A tyrosine on a loop, with a phenylalanine and a leucine on a nearby strand, marks the site considered here. The target is the Next to BRCA1 central domain-containing protein of a Chloroflexota bacterium, possibly just one domain of it.

Target sequence: MPAASLNQGLLAGWHSTWQGQSPYLAMKPGQVADFWIRFSNSGTETWQRGVWGRQANLGFNGDNKLPYRLGMAVNWLWDDRIATTTAETVAPGEIAEFRFSLRAPIYPGTYRFDLRPVIDGTTWLEDQGVFWLIAVN

The starting minibinder, 66 residues long: NDSPSSESARIRRALAQLAQPGVNPKAKIKILKYILKNYPDYLTDEDKKTAKKMLKEAIKKYKKSQ

Folding the sequences together gives this model.
Amino acid sequence: MPAASLNQGLLAGWHSTWQGQSPYLAMKPGQVADFWIRFSNSGTETWQRGVWGRQANLGFNGDNKLPYRLGMAVNWLWDDRIATTTAETVAPGEIAEFRFSLRAPIYPGTYRFDLRPVIDGTTWLEDQGVFWLIAVN
Amino acid sequence: NDSPSSESARIRRALAQLAQPGVNPKAKIKILKYILKNYPDYLTDEDKKTAKKMLKEAIKKYKKSQ
Repeated sequence: MPAASLNQGLLAGWHSTWQGQSPYLAMKPGQVADFWIRFSNSGTETWQRGVWGRQANLGFNGDNKLPYRLGMAVNWLWDDRIATTTAETVAPGEIAEFRFSLRAPIYPGTYRFDLRPVIDGTTWLEDQGVFWLIAVN
Repeated sequence: NDSPSSESARIRRALAQLAQPGVNPKAKIKILKYILKNYPDYLTDEDKKTAKKMLKEAIKKYKKSQ
């Protein structure tokens, strides 16, 4: 009998699909606001918070640290990882939610930040082209 | 996944996001102006027309709420 497909699909078992996000905002300099974003677990591996190599984190695409340097962090995991899942476990087919806050930079302008889920220790998940535009006035 | 046509799709998604309920007119005005200024090469002529129409509507709505 042929070998089970387990061995061909470890990284292939890690997939996400964007399911929605909170709206773009106008913010005053230094204002803190709350955001959410949802991804379905469209892979075959269960996401498990608290387990290295199975925890899904919301990362700035390309490990971009500029939002941290602009002072935007509010209780983030660290400078390029903003949040993890609200649920401890996200099984295949389930929808994960990431909730986070950020502080608007002190300089007026429109800011874009691109996000992407990552299973730290294992793989980045799909770049779904997700970003926010925040107008700071 | 990150081709130039992929960025066009991302900017088109941003326009769709701005059309959703819950985006206040002030945010629409500022963000649509930003998109039109900074990403014109990723917009078709139809996208630009839609964005400009949305901008005019947001300005009208904002003025009436003042």

Every structure and binding outcome here comes from computation, and none has been measured.

The binder meets the site with two helices. Its Ala14, Gln17, Leu18 and Ile31 gather around that tyrosine, target Tyr24, while its Glu7 and Arg10 pair with target Arg112 and Asp127, respectively. Each variant is made from the best design so far, the incumbent, and compared with it.

## Variant 1: E7F

Binder Glu7, in helix 1, forms a salt bridge with target Arg112. Is predicted binding increased, decreased or unchanged by E7F?

Result: Greatly decreased. The variant cannot be placed reliably on the target. Phenylalanine has no charge to offer the arginine, so the lost salt bridge is the likely cause.

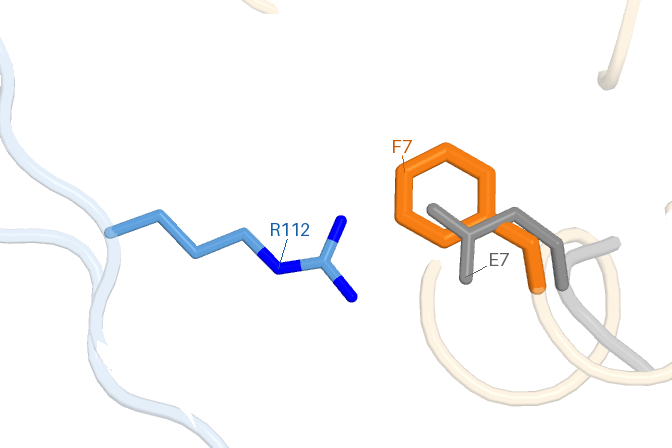
E7F laid onto the incumbent's pose near target Arg112, with the old side chain gray, the new one orange and the target blue. Here and below, any dashes link polar atoms that lie close in one sampled model; only those that persist from model to model count as bonds in the text.

## Variant 2: I11M

Binder Ile11, in helix 1, only grazes target Arg112 and Phe131. Would I11M tighten or loosen the modelled grip?

Result: Tighten it, and I11M is carried forward. Met11 rests against target Phe131, and binder Arg10 gains contact with the same ring. The longer, flexible methionine probably reaches a surface that isoleucine could not cover.

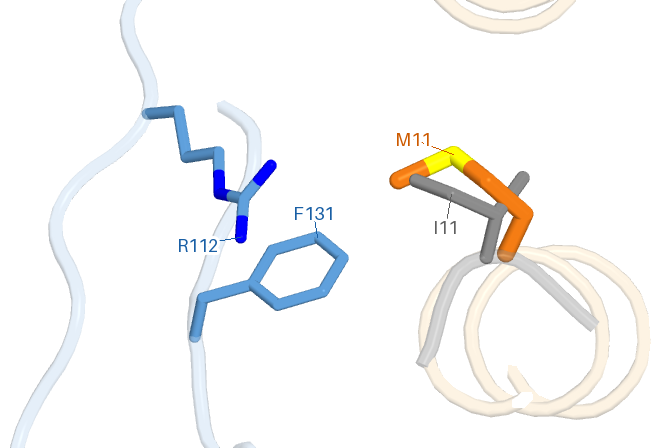
I11M beside target Arg112 and Phe131.

## Variant 3: L18I

Binder Leu18, in helix 1, lies against target Tyr24. What is your verdict on L18I: a help, a hindrance or neither for predicted binding?

Result: A serious hindrance. Ile18 still touches Tyr24, so the contacts alone do not explain the loss. Moving the branch closer to the backbone may suit the helix or the ring less well.

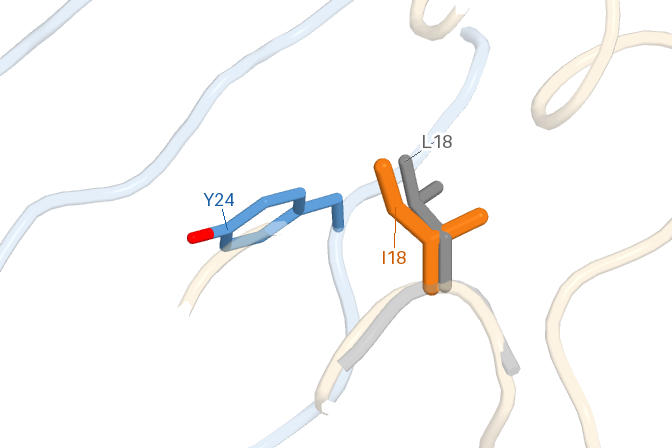
L18I beside target Tyr24.

## Variant 4: S8A

Binder Ser8, in helix 1, makes no lasting contact with the target. How is computed binding affected by S8A?

Result: It isn't, really, and the incumbent keeps its serine. Ala8 does not engage the target either. Alanine generally favors helices, but no benefit shows here.

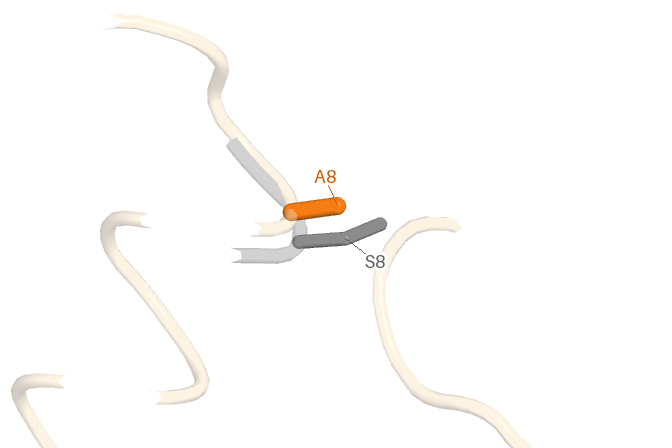
S8A, with no target residue close enough to draw.

## Variant 5: K30R

Binder Lys30, in helix 2, rests on target Ala135 and Asn137. Would swapping the incumbent for the K30R variant improve predicted binding?

Result: Yes, an improvement, and the incumbent becomes I11M/K30R. Arg30 keeps both contacts and adds a hydrogen bond to Asn137. Its longer reach and broad guanidinium group probably make that bond easier to form.

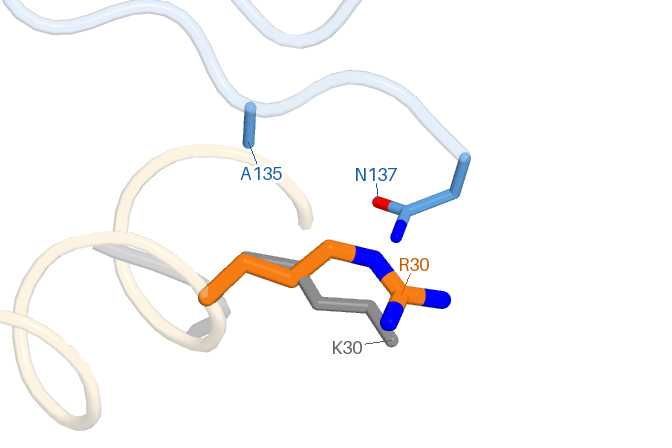
K30R with target Ala135 and Asn137.

## Variant 6: K26A

Binder Lys26, in helix 2, touches target Ala26. Does K26A tend to improve or spoil modelled binding?

Result: It seems to do neither, and the incumbent stays. The shortened side chain loses steady contact with the target, which suggests that the lysine's contact contributes little.

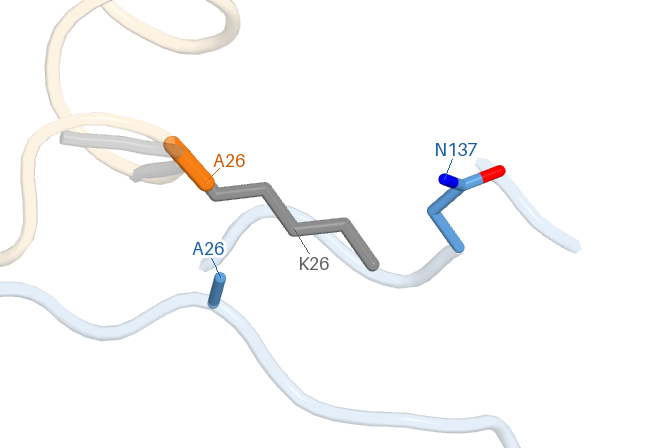
Binder K26A with target Ala26 and Asn137.

## Variant 7: E7D

Binder Glu7 pairs with target Arg112, and E7D keeps the negative charge on a side chain one carbon shorter. Would you class predicted binding as increased, decreased or unchanged?

Result: Sharply decreased. No dependable bound arrangement emerges. Charge alone appears insufficient, and the carboxylate probably needs glutamate's length to meet the arginine.

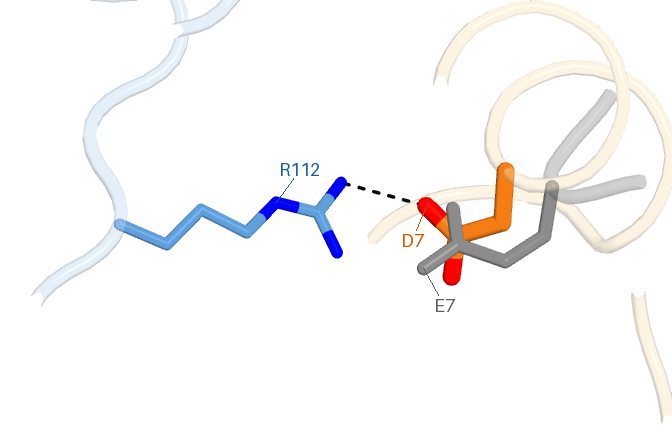
E7D near target Arg112.

## Variant 8: R30N

Binder Arg30 touches target Ala135 and Asn137, hydrogen bonding to the latter. Would R30N be expected to tighten or loosen the grip?

Result: Loosen it, so arginine stays. Asn30 retains Ala135 but loses Asn137 altogether. Asparagine can form hydrogen bonds too, but seems too short to make this one.

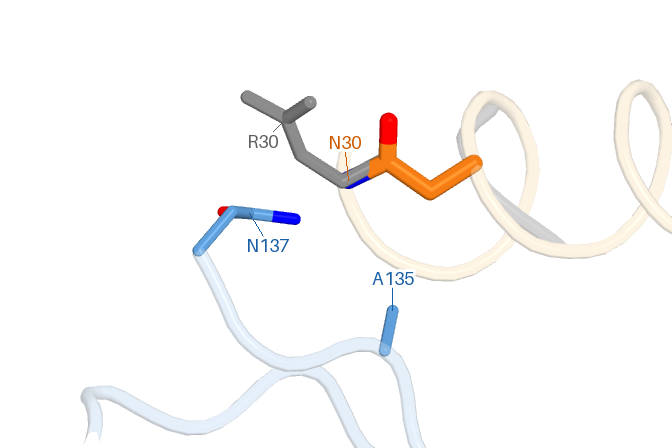
R30N with target Ala135 and Asn137.

## Variant 9: R13S

Binder Arg13, in helix 1, leans on target Trp18 and hydrogen bonds to the backbone of target Gln128 and Gly129. Is R13S a help, a hindrance or neither for computed binding?

Result: A major hindrance. Ser13 has no stable hold on the target, and binder Ala14 also loses contact with target Phe131. Arginine's long arm may fasten the helix to the loop and so keep its neighbor seated.

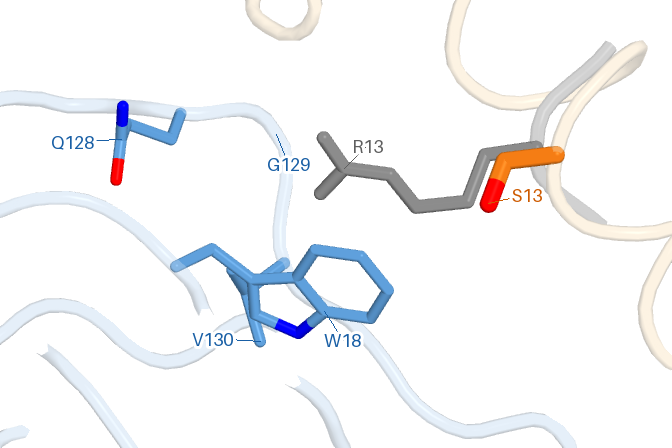
R13S with target Trp18, Gln128, Gly129 and Val130.

## Variant 10: E7R

E7R reverses the charge of binder Glu7, the salt-bridge partner of target Arg112. How is predicted binding affected?

Result: Very negatively. The binder's position on the target becomes uncertain. An attraction has probably turned into repulsion, at a spot where binder Arg10 already brings positive charge close to Arg112.

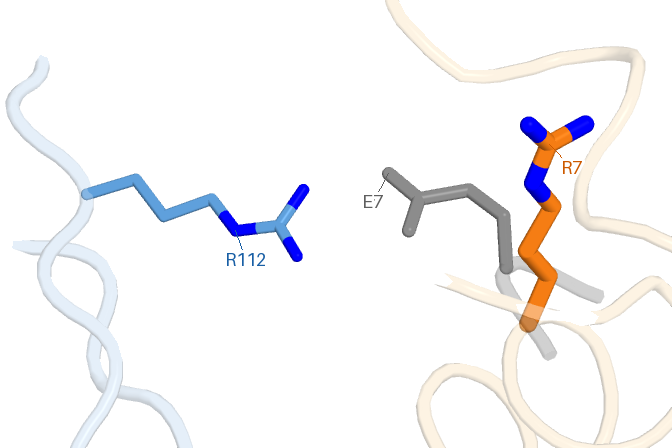
E7R near target Arg112.

## Variant 11: E7Q

E7Q replaces the carboxylate that binder Glu7 presents to target Arg112 with a neutral amide of similar size. Would trading the incumbent for this variant improve modelled binding?

Result: No, a large setback. The prediction offers no convincing complex. Glutamine has the length and aspartate has the charge, so together they suggest that this position needs both.

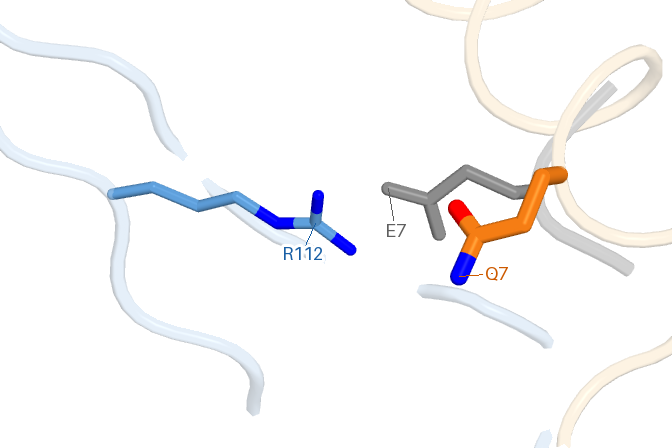
E7Q laid onto the incumbent's pose, with target Arg112.

## Variant 12: R13W

Binder Arg13 spans target Trp18 and the backbone of target Gln128 and Gly129. Is R13W expected to improve or spoil binding?

Result: It is predicted to spoil it badly. No trustworthy placement is found. Tryptophan supplies the bulk that serine lacks, but its rigid ring probably cannot reproduce arginine's hydrogen bonds to the loop.

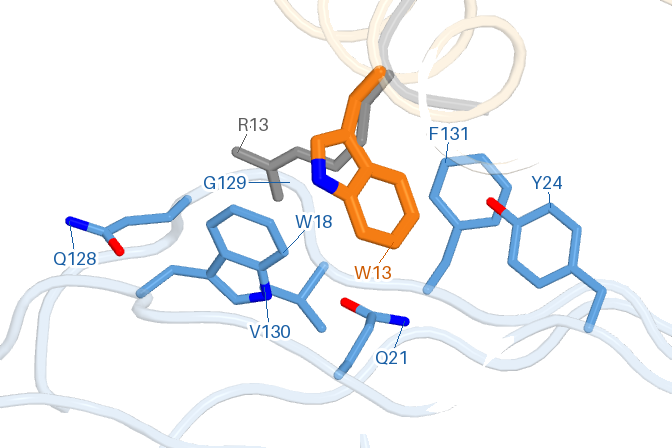
R13W among target residues including Trp18, Tyr24, Gln128, Gly129 and Phe131.

## Variant 13: K26L

Binder Lys26 sits against target Ala26, and K26L makes the position nonpolar. Is computed binding increased, decreased or unchanged?

Result: Increased, and the incumbent becomes I11M/K26L/K30R. Leu26 only brushes target Ala26, so the contacts do not account for the gain. Removing the charge is unlikely to be enough, since alanine does that without benefit. Leucine's larger nonpolar surface may play a part.

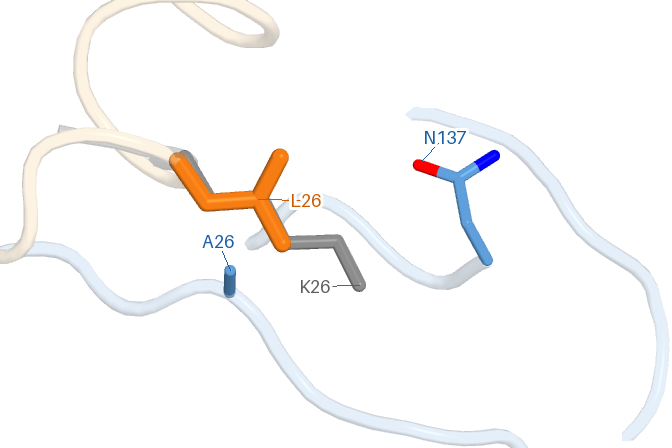
Binder K26L with target Ala26 and Asn137.

## Variant 14: I35W

Binder Ile35, in helix 2, nestles against target Leu133. Would I35W tighten or loosen the predicted grip?

Result: Loosen it considerably. The variant has no well-defined seat on the target. Both side chains are hydrophobic, so the likely problem is size, with the indole crowding the space beside Leu133.

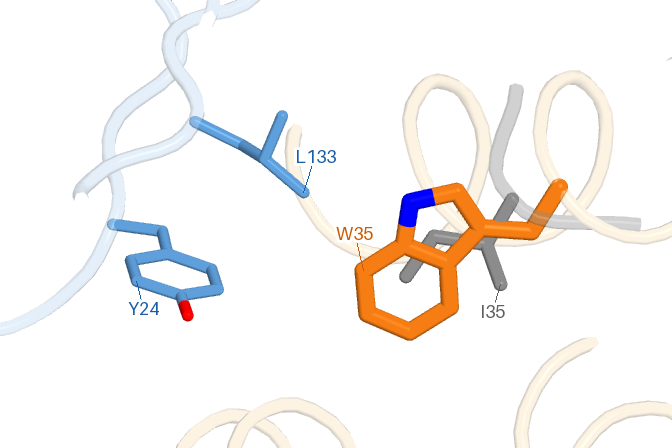
I35W laid onto the incumbent's pose, with target Tyr24 and Leu133.

## Variant 15: L18A

L18A trims binder Leu18, which contacts target Tyr24, to a methyl group. Would you call that a help, a hindrance or neither for modelled binding?

Result: A severe hindrance. The complex can no longer be predicted with confidence. Alanine probably leaves the tyrosine poorly covered, and since isoleucine also fares badly, leucine's shape seems to matter along with its size.

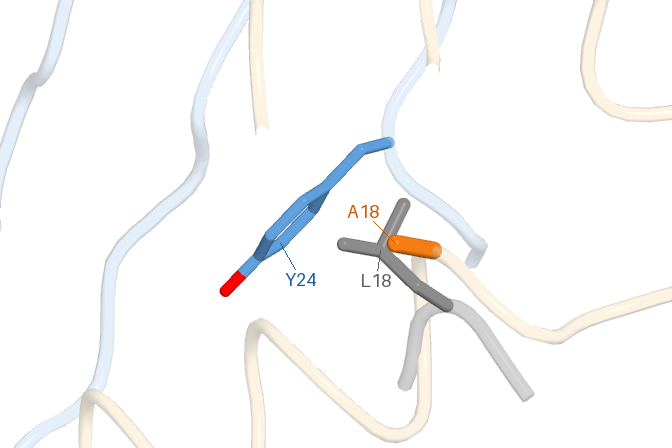
L18A beside target Tyr24.

## Variant 16: A14V

Binder Ala14, in helix 1, touches target Tyr24 and Phe131. How does A14V affect expected binding?

Result: Negatively, and by a wide margin. How the variant would sit on the target is left unresolved. Valine's extra methyl groups may not fit against the rings, and its branching is also less favorable in a helix.

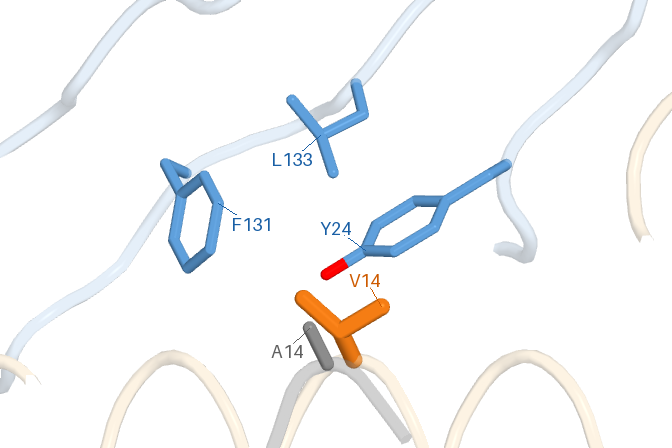
A14V with target Tyr24, Phe131 and Leu133.

## What the target wants

The best design overall is I11M/K26L/K30R. Its predicted binding is far better than that of the starting design, and its interface is modelled with confidence.

Final sequence: NDSPSSESARMRRALAQLAQPGVNPLAKIRILKYILKNYPDYLTDEDKKTAKKMLKEAIKKYKKSQ

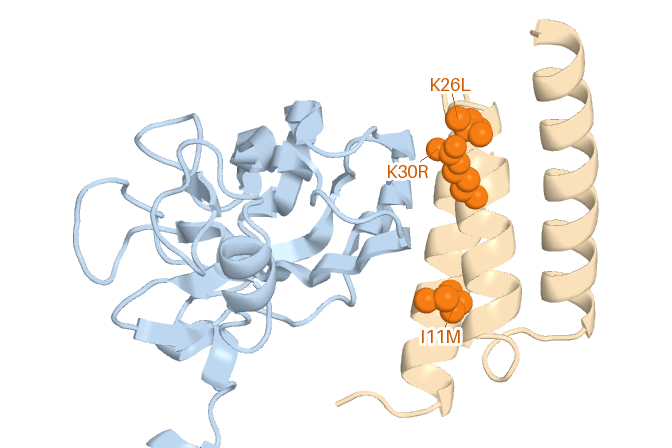
The final complex, with the target pale blue, the binder pale orange and the side chains of I11M/K26L/K30R as orange spheres.

The predictions favor a closely fitted nonpolar surface over target Tyr24, Phe131 and Leu133. On the binder, that means flexible methionine at 11, small alanine at 14, leucine at 18 and moderately sized isoleucine at 35. Binder Gln17, Ile31 and Tyr34 also cover this patch, though no variant tests them.

Around that core, the predictions favor long, charged binder side chains: glutamate at 7 for target Arg112, arginine at 13 for target Trp18 and the Gln128 backbone, and arginine at 30 for target Asn137. Binder Arg10 and Tyr39 supply further, untested polar links to target Asp127 and Arg112, respectively. Leucine is preferred at binder position 26, for reasons that remain unclear.

The predictions argue against shortening, neutralizing or reversing the acid at binder position 7, giving up the arginines at 13 and 30, adding bulk at 14 or 35, and shrinking or reshaping the leucine at 18.